Changes to a minibinder against the Exiguobacterium DUF2716 domain-containing protein

The target was the DUF2716 domain-containing protein from Exiguobacterium, possibly a single domain of it.

Target sequence: MKPWSWIPMTQAEDKKIWHVIDQQFQFAPSTTVFPSYHAPSPFITYEVDYEKREEIEQMLKRILTDLTVEGKRVMALDWNHQGYWIDPRRPFLRNEEGDWMIPAVPDGDYSFFIASDFRWGYLGHPWEGSITLFGEDMISAFQGTEIFMNEIRRG

Starting binder, 84 residues: DLEIFLFRMVLKFIRRQARGGVSDEEIKKQAEAYLKRLLKILEKEKGADEKALEVIEMLLNEVEKYPTAEEIVEAVEKYEKEYR

The predicted pose of the binder on its target:
Amino acid sequence: MKPWSWIPMTQAEDKKIWHVIDQQFQFAPSTTVFPSYHAPSPFITYEVDYEKREEIEQMLKRILTDLTVEGKRVMALDWNHQGYWIDPRRPFLRNEEGDWMIPAVPDGDYSFFIASDFRWGYLGHPWEGSITLFGEDMISAFQGTEIFMNEIRRG
Amino acid sequence: DLEIFLFRMVLKFIRRQARGGVSDEEIKKQAEAYLKRLLKILEKEKGADEKALEVIEMLLNEVEKYPTAEEIVEAVEKYEKEYR
């Protein structure tokens, strides 16, 4: 029925997912002490290039589509806000501000895009101004693009 | 537009901390640190947007100038409307 990708998570789903994030990523949100999470290895953290916002957004949608088997969904999350299941093969509906429901480039809120089985992910930190990629598939896909950002950590 | 994006980032930051019960004094301190981090990031970019750098400097001034998160938000929203 609905043509757009963003399907709100139920409260039960959200609680289970954030429990895993708390446990596996040791999520400790902070505005001053970074990193606020420890992504599974392998991971690379890049400093955001805000001049490339549109390019990063387009690249992320393409990568999510490439890495997600048809019929599967990706988790799109913000801490303490509504999370979504997304089908990356469908148009991403924009809200009244013209933004994705969870933006690709963190704009003051966390922007997490994680495979439903947690094998790979894209973790946007709003206050550090960084993007952490984890999982070999996600890292390889990003490194195959022409988007360059300064690396600040890896593991 | 990078300048508009910067206004949104700072407004979201301040509102989120205020909603979480962080004191005005601590919000101002953290907002200052956040803006200085954004400044460092933008200054590294080749061909840095001079208007964006000016916006960050103005935002740092507004954060220092007012005693409460509410007043800072109102001042920043005024600048955003003027900038549009």
């Amino acid at each position: 029925m609905k043509p757009w990708s963003w399907i709100p998570m139920t409260q039960a789903e959200d609680k289970k997912i954030w429990h895993v994030i708390d446990q596996q990523f040791q999520f400790a949100p902070s505005t001053t002490v970074f990193p606020s999470y420890h992504a599974p290895s392998p991971f690379i953290t890049y400093e955001v290039d805000y001049e490339k916002r549109e390019e990063i957004e387009q690249m992320l949608k393409r990568i999510l589509t490439d890495l997600t088997v048809e019929g599967k969904r990706v988790m799109a999350l913000d801490w303490n806000h509504q999370g979504y299941w997304i089908d990356p093969r469908r148009p991403f509906l924009r809200n009244e501000e013209g933004d994705w429901m969870i933006p690709a480039v963190p704009d003051g809120d966390y922007s997490f895009f994680i495979a439903s089985d947690f094998r790979w992910g894209y973790l946007g930190h709003p206050w550090e101004g960084s993007i952490t990629l984890f999982g070999e598939d996600m890292i390889s896909a990003f490194q195959g693009t022409e988007i360059f950002m300064n690396e600040i950590r890896r593991g | 537009d990078l300048e508009i994006f910067l206004f949104r980032m700072v407004l979201k930051f301040i509102r989120r901390q205020a909603r979480g019960g962080v004191s005005d004094e601590e919000i101002k301190k953290q907002a200052e640190a956040y803006l200085k981090r954004l400044l460092k990031i933008l200054e590294k970019e080749k061909g840095a947007d001079e208007k964006a750098l000016e916006v960050i400097e103005m935002l740092l001034n507004e954060v220092e100038k007012y005693p409460t998160a509410e007043e800072i938000v109102e001042a920043v929203e005024k600048y955003e409307k003027e900038y549009r």

All structures and binding effects described here were computed, and none was measured.

Candidate 1 made L2Q, K12E and Q17L in helix 1 of the starting binder, the initial baseline. L2 had rested on target R53, K12 had formed salt bridges with target D107 and D109, and Q17 had grazed target T31 and W127. The set was classed as strongly affinity-reducing in the prediction. No reliable pose emerged. Placing a carboxylate beside two aspartates was a plausible cause, though K12E was not tested alone.

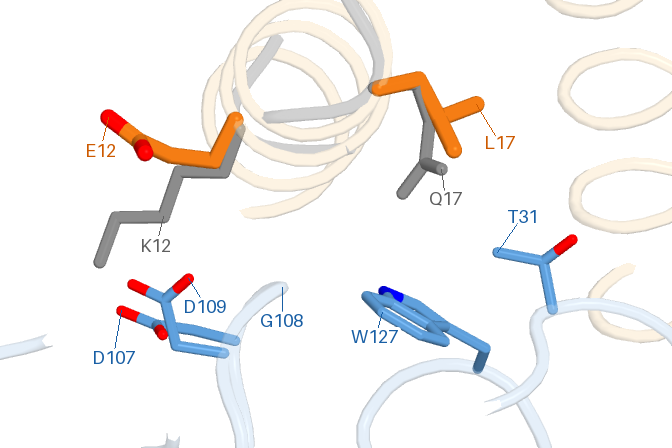
K12E and Q17L laid onto the earlier pose near target T31, D107, D109 and W127, with old side chains gray, new ones orange and target residues blue. Dashes in these pictures mark polar contacts in a single prediction; a bond that most other predictions lack is treated as absent in the text.

Candidate 2 combined R8H in helix 1 with Y34L in helix 2. R8 had paired with target D99, while Y34 had lain against target W127 and hydrogen-bonded to the target backbone at P126. When these changes entered the baseline, predicted binding was greatly weakened. L34 still met target W127, but H8 had no steady partner and binder K12 lost its bridge to target D109. The loss of several polar contacts together may have been responsible.

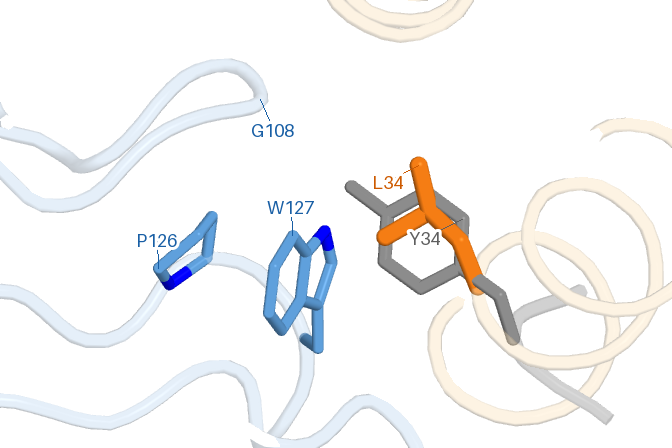
Y34L beside target G108, P126 and W127.

Candidate 3 carried R8W and F13L in helix 1, where R8 had bridged to target D99 and F13 had packed against target T31 and W127. With both made, computed affinity fell sharply. The binder could not be placed with confidence, so no contacts were available to explain the drop.

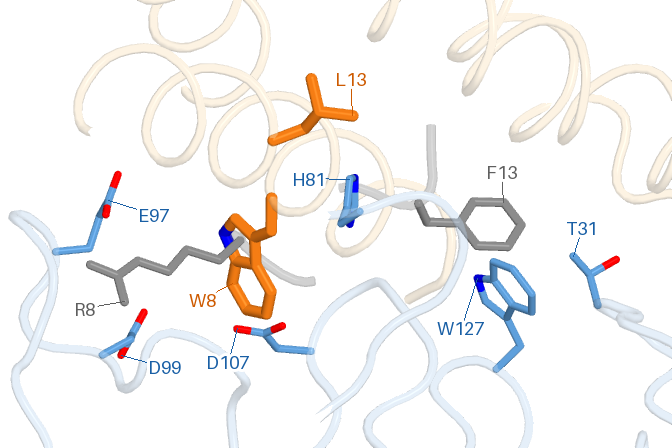
R8W and F13L near target T31, E97, D99 and W127.

Candidate 4 made F5W in helix 1 and D49N in a loop. F5 had contacted target Y50, R53, V105 and D107, and binder D49 had sat near the like charge of target E51. Relative to the baseline, this was predicted to be a better binder, and both changes were kept. W5 lay against target Y50 and R53, and N49 hydrogen-bonded to target E51. The pose shifted, bringing binder K12, F13 and R16 to target D99, G108 and H81, respectively. Relief of charge repulsion, the broader indole ring, or both may have helped.

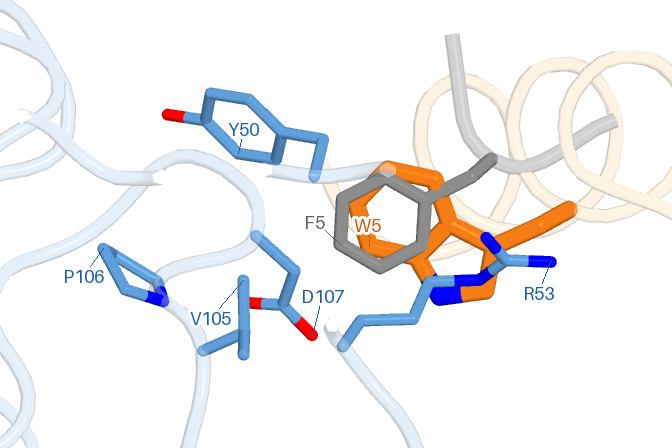
F5W among target Y50, R53, V105 and D107.

Candidate 5 paired Q17N in helix 1 with L38F in helix 2. In the shifted pose, Q17 had hydrogen-bonded to target H81 and L38 had leaned on target Y50. According to the model, the pair likely diminished binding by a wide margin. There was no dependable pose. Asparagine may have been too short to keep the hydrogen bond, or phenylalanine too bulky beside target Y50.

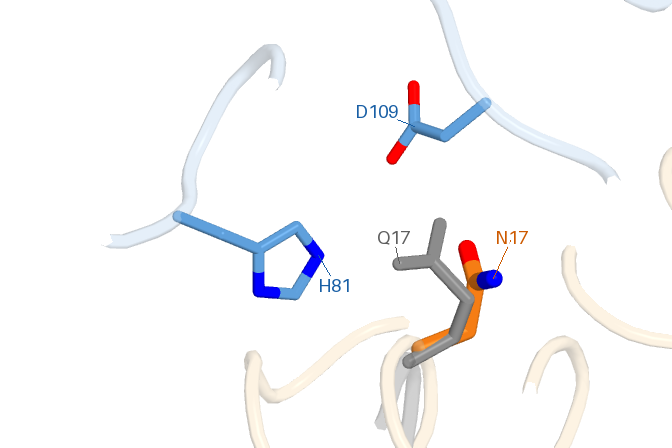
Q17N laid onto the earlier pose near target H81 and D109.

Candidate 6 made Q17R and Y34I. Q17 had its hydrogen bond to target H81, while Y34 had bonded to the target backbone at P106 and covered target P106, D107, G108 and P126. Versus the baseline, the candidate was predicted to bind better, and both changes were carried forward. R17 formed a salt bridge with target D109 and a hydrogen bond to the target G108 backbone. I34 settled against target G108, P126 and W127, and binder K12 left target D99 and packed against target D107. An added cation probably suited this acidic loop, and a compact hydrophobe the proline and tryptophan, but their contributions were not separated.

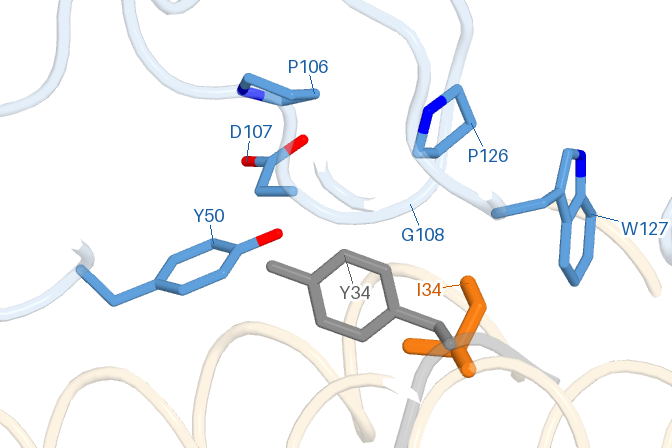
Y34I among target P106, G108, P126 and W127.

Candidate 7 made D1S at the N terminus, F13V in helix 1 and E45K in the loop after helix 2. D1 had brushed target R53, F13 had contacted target G108 and W127, and E45 had sat close to target D49. The set was classed as affinity-enhancing in the prediction and became the baseline. K45 formed a salt bridge with target D49, V13 kept only target G108, and S1 stayed peripheral. Binder R37 lost a bridge to target E47. Turning repulsion into attraction at position 45 was the readiest explanation, although no candidate isolated it.

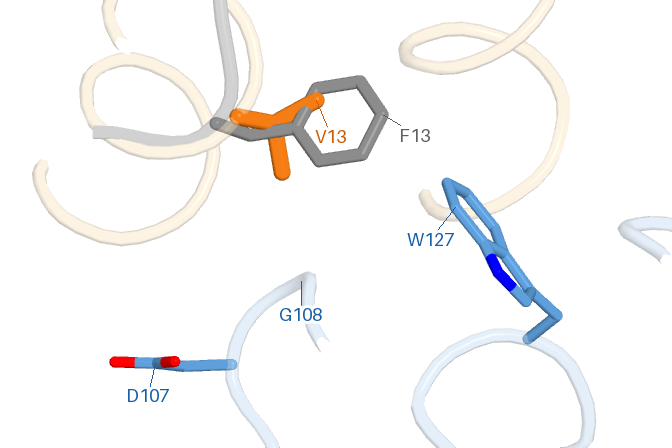
F13V beside target D107, G108 and W127.

Candidate 8 combined R8K with A31L in helix 2. By now R8 only grazed target E97, and A31 had no regular target contact. When these were introduced, predicted binding was essentially unchanged, and the baseline stayed. K8 bonded to the target E97 backbone and bridged to target D99, while L31 remained off the interface. The new polar contacts may have barely repaid the cost of displacing water.

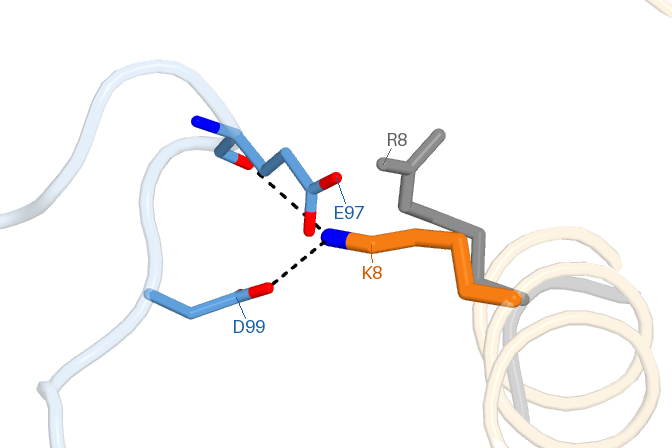
R8K near target E97 and D99.

Candidate 9 made S1L, R16G and R17Q. S1 had brushed target R53. In helix 1, R16 had bridged to target D78 and D109 and lain against target H81, while R17 had engaged target G108 and D109. With these changes, modelled affinity dropped steeply. L1 stayed marginal, and neither G16 nor Q17 held on to the target. Removing both cations from the acidic patch probably mattered, and glycine may also have loosened the helix.

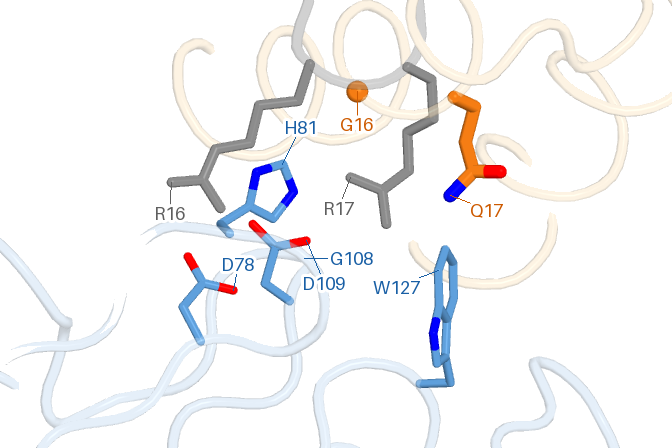
R16G and R17Q near target D78, H81, G108 and D109.

Candidate 10 made A33G in helix 2 and V63I in helix 3. A33 had only just reached target T31, and V63 had no lasting target contact. Relative to the baseline, this was predicted to be a much poorer binder. G33 skimmed target W127, I63 stayed off the interface, and binder N49 lost its hydrogen bond to target E51. These small differences did not explain so large a fall.

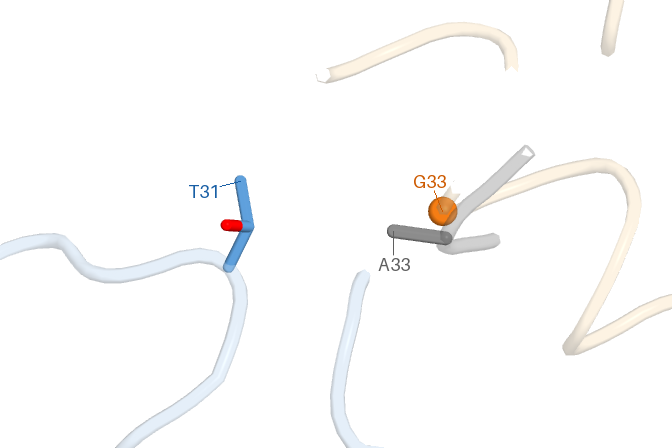
A33G beside target T31.

Candidate 11 paired M9H in helix 1 with A33Y. M9 had packed against target D107, and A33 had lightly touched target T31. The model indicated that the pair likely diminished binding severely. It gave no trustworthy pose. A rigid, polar histidine may have fitted less well than flexible methionine, or tyrosine may have crowded the interface edge.

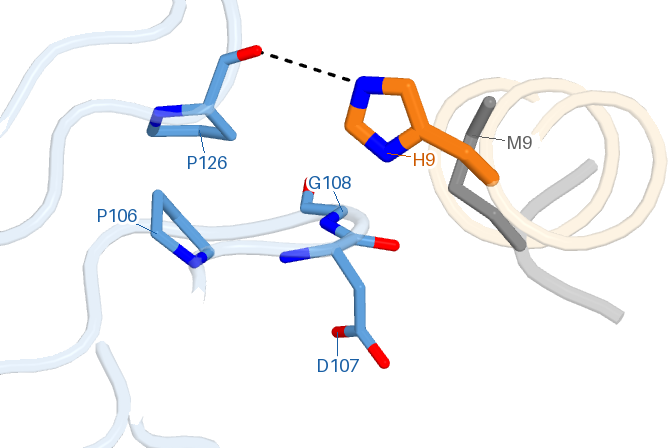
M9H near target P106, D107, G108 and P126.

Candidate 12 made K12E and R16Y. K12 had been salt-bridged to target D107, and R16 to target D78 and D109. Versus the baseline, it was computed to bind far worse. E12 merely grazed target H81 and D107, while Y16 contacted target N80 and H81 and bonded to the N80 backbone. These neutral contacts apparently could not replace the charge pairs, and E12 probably added repulsion.

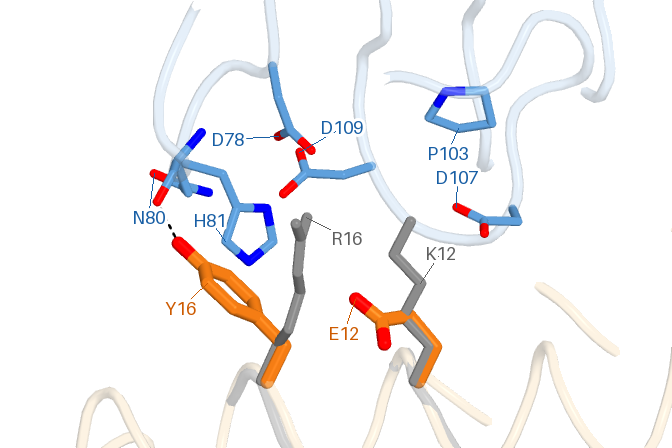
R16Y and K12E among target D78, N80, H81, D107 and D109.

Candidate 13 carried R8K, A33G and L38I. R8 and A33 had made glancing contact with target E97 and T31, respectively, and L38 had rested on target Y50. The predicted classification was affinity-neutral, and the baseline was retained. K8 again reached target E97 and D99, I38 kept target Y50, and G33 had no steady partner. Target E51 traded its hydrogen bond with binder N49 for a salt bridge with binder K45. Since A33G was tolerated here, V63I may have driven the loss in candidate 10, unless the other changes here masked a cost of glycine.

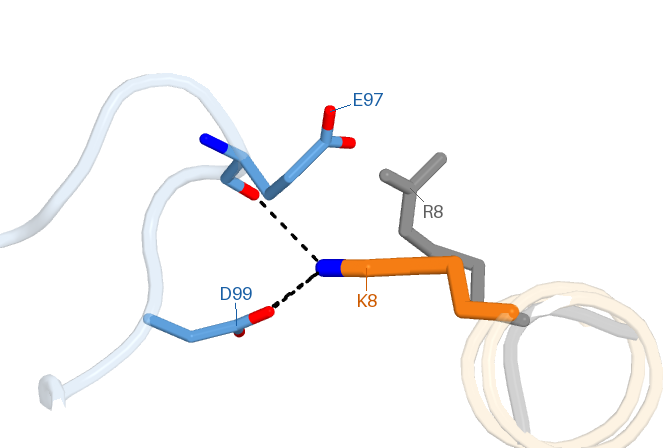
R8K beside target E97 and D99.

Candidate 14 made R16L in helix 1 and Q30R in helix 2. R16 had engaged target D78, D109 and H81, and Q30 had lain against target T31 and W127. When these changes were introduced, predicted binding was weakened. L16 scarcely reached target H81, while R30 kept target W127 and made a backbone hydrogen bond with it. The lost salt bridges probably outweighed the gains along helix 2, suggesting that the placement of charge mattered even with net charge preserved.

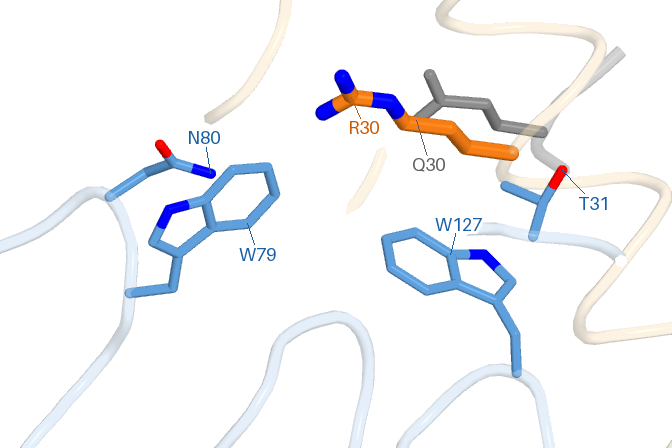
Q30R near target T31, W79, N80 and W127.

Candidate 15 made S1Q, K12H and R16L. S1 had skimmed target R53, K12 had paired with target D107, and R16 with target D78 and D109. With these substitutions, expected affinity slipped a long way. Q1 remained peripheral. H12 still touched target D107, and L16 touched target N80, H81 and D109, but neither formed a salt bridge, and binder R17 lost its own to target D109. Packing without positive charge seemed insufficient on this acidic surface.

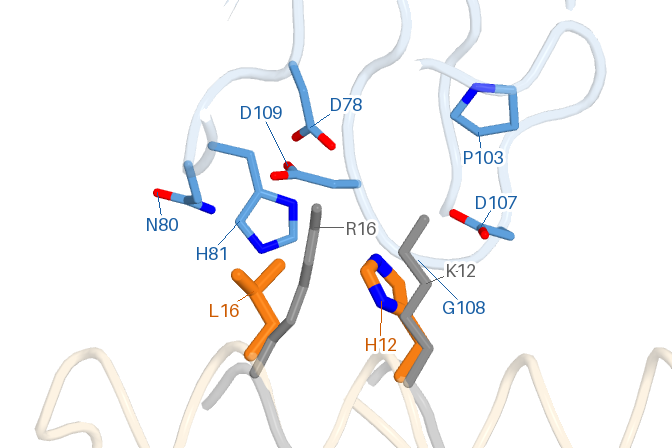
R16L and K12H among target D78, H81, D107 and D109.

Candidate 16 combined M9I with N49I. M9 had rested on target D107, and N49 had hydrogen-bonded to target E51. Relative to the baseline, the pair made a far poorer binder in the prediction. I9 kept target D107 but I49 had no steady contact, and binder L2 and I34 lost target R53 and P126, respectively. Branching at position 9 may have disturbed the seating of the helices, or the loop may have suited a polar residue better.

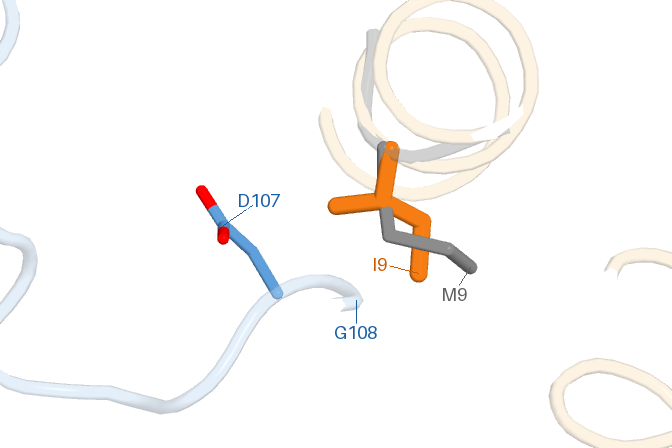
M9I beside target D107 and G108.

The best design overall was candidate 7, carrying D1S, F5W, F13V, Q17R, Y34I, E45K and D49N. It was predicted to bind far better than the start, with a confidently modelled interface.

Final sequence: SLEIWLFRMVLKVIRRRARGGVSDEEIKKQAEAILKRLLKILEKKKGANEKALEVIEMLLNEVEKYPTAEEIVEAVEKYEKEYR

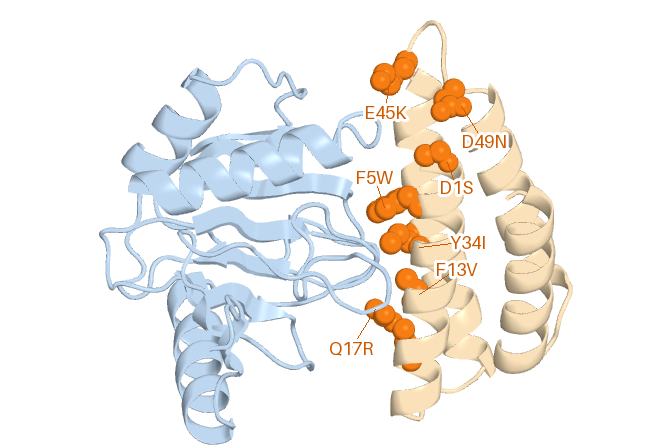
The whole final complex, with the target pale blue, the binder pale orange and side chains that differ from the start as orange spheres.

The predictions favored long, positively charged side chains on helix 1: K12 against target D107, R16 against target D78 and D109, and R17 against target D109. Every candidate that replaced K12 or R16 fared worse, though always alongside other changes. At a second acidic stretch, the favored design set binder K44 and K45 against target E47 and D49, and the neutral amide of binder N49 against target E51.

Between these charged regions, the favored design placed binder L2, W5, L38 and I41 around target Y50, flexible M9 on target D107, small V13 on target G108, and I34 on target P126 and W127. Binder Q30 and R37 added contacts with target W127 and E128, respectively, whereas extra polar contacts from position 8 brought no evident gain. The predictions argued against acidic residues facing the target's carboxylates and against uncharged replacements at binder positions 12 and 16. More tentatively, they disfavored histidine or isoleucine at binder position 9 and a hydrophobic residue at position 49.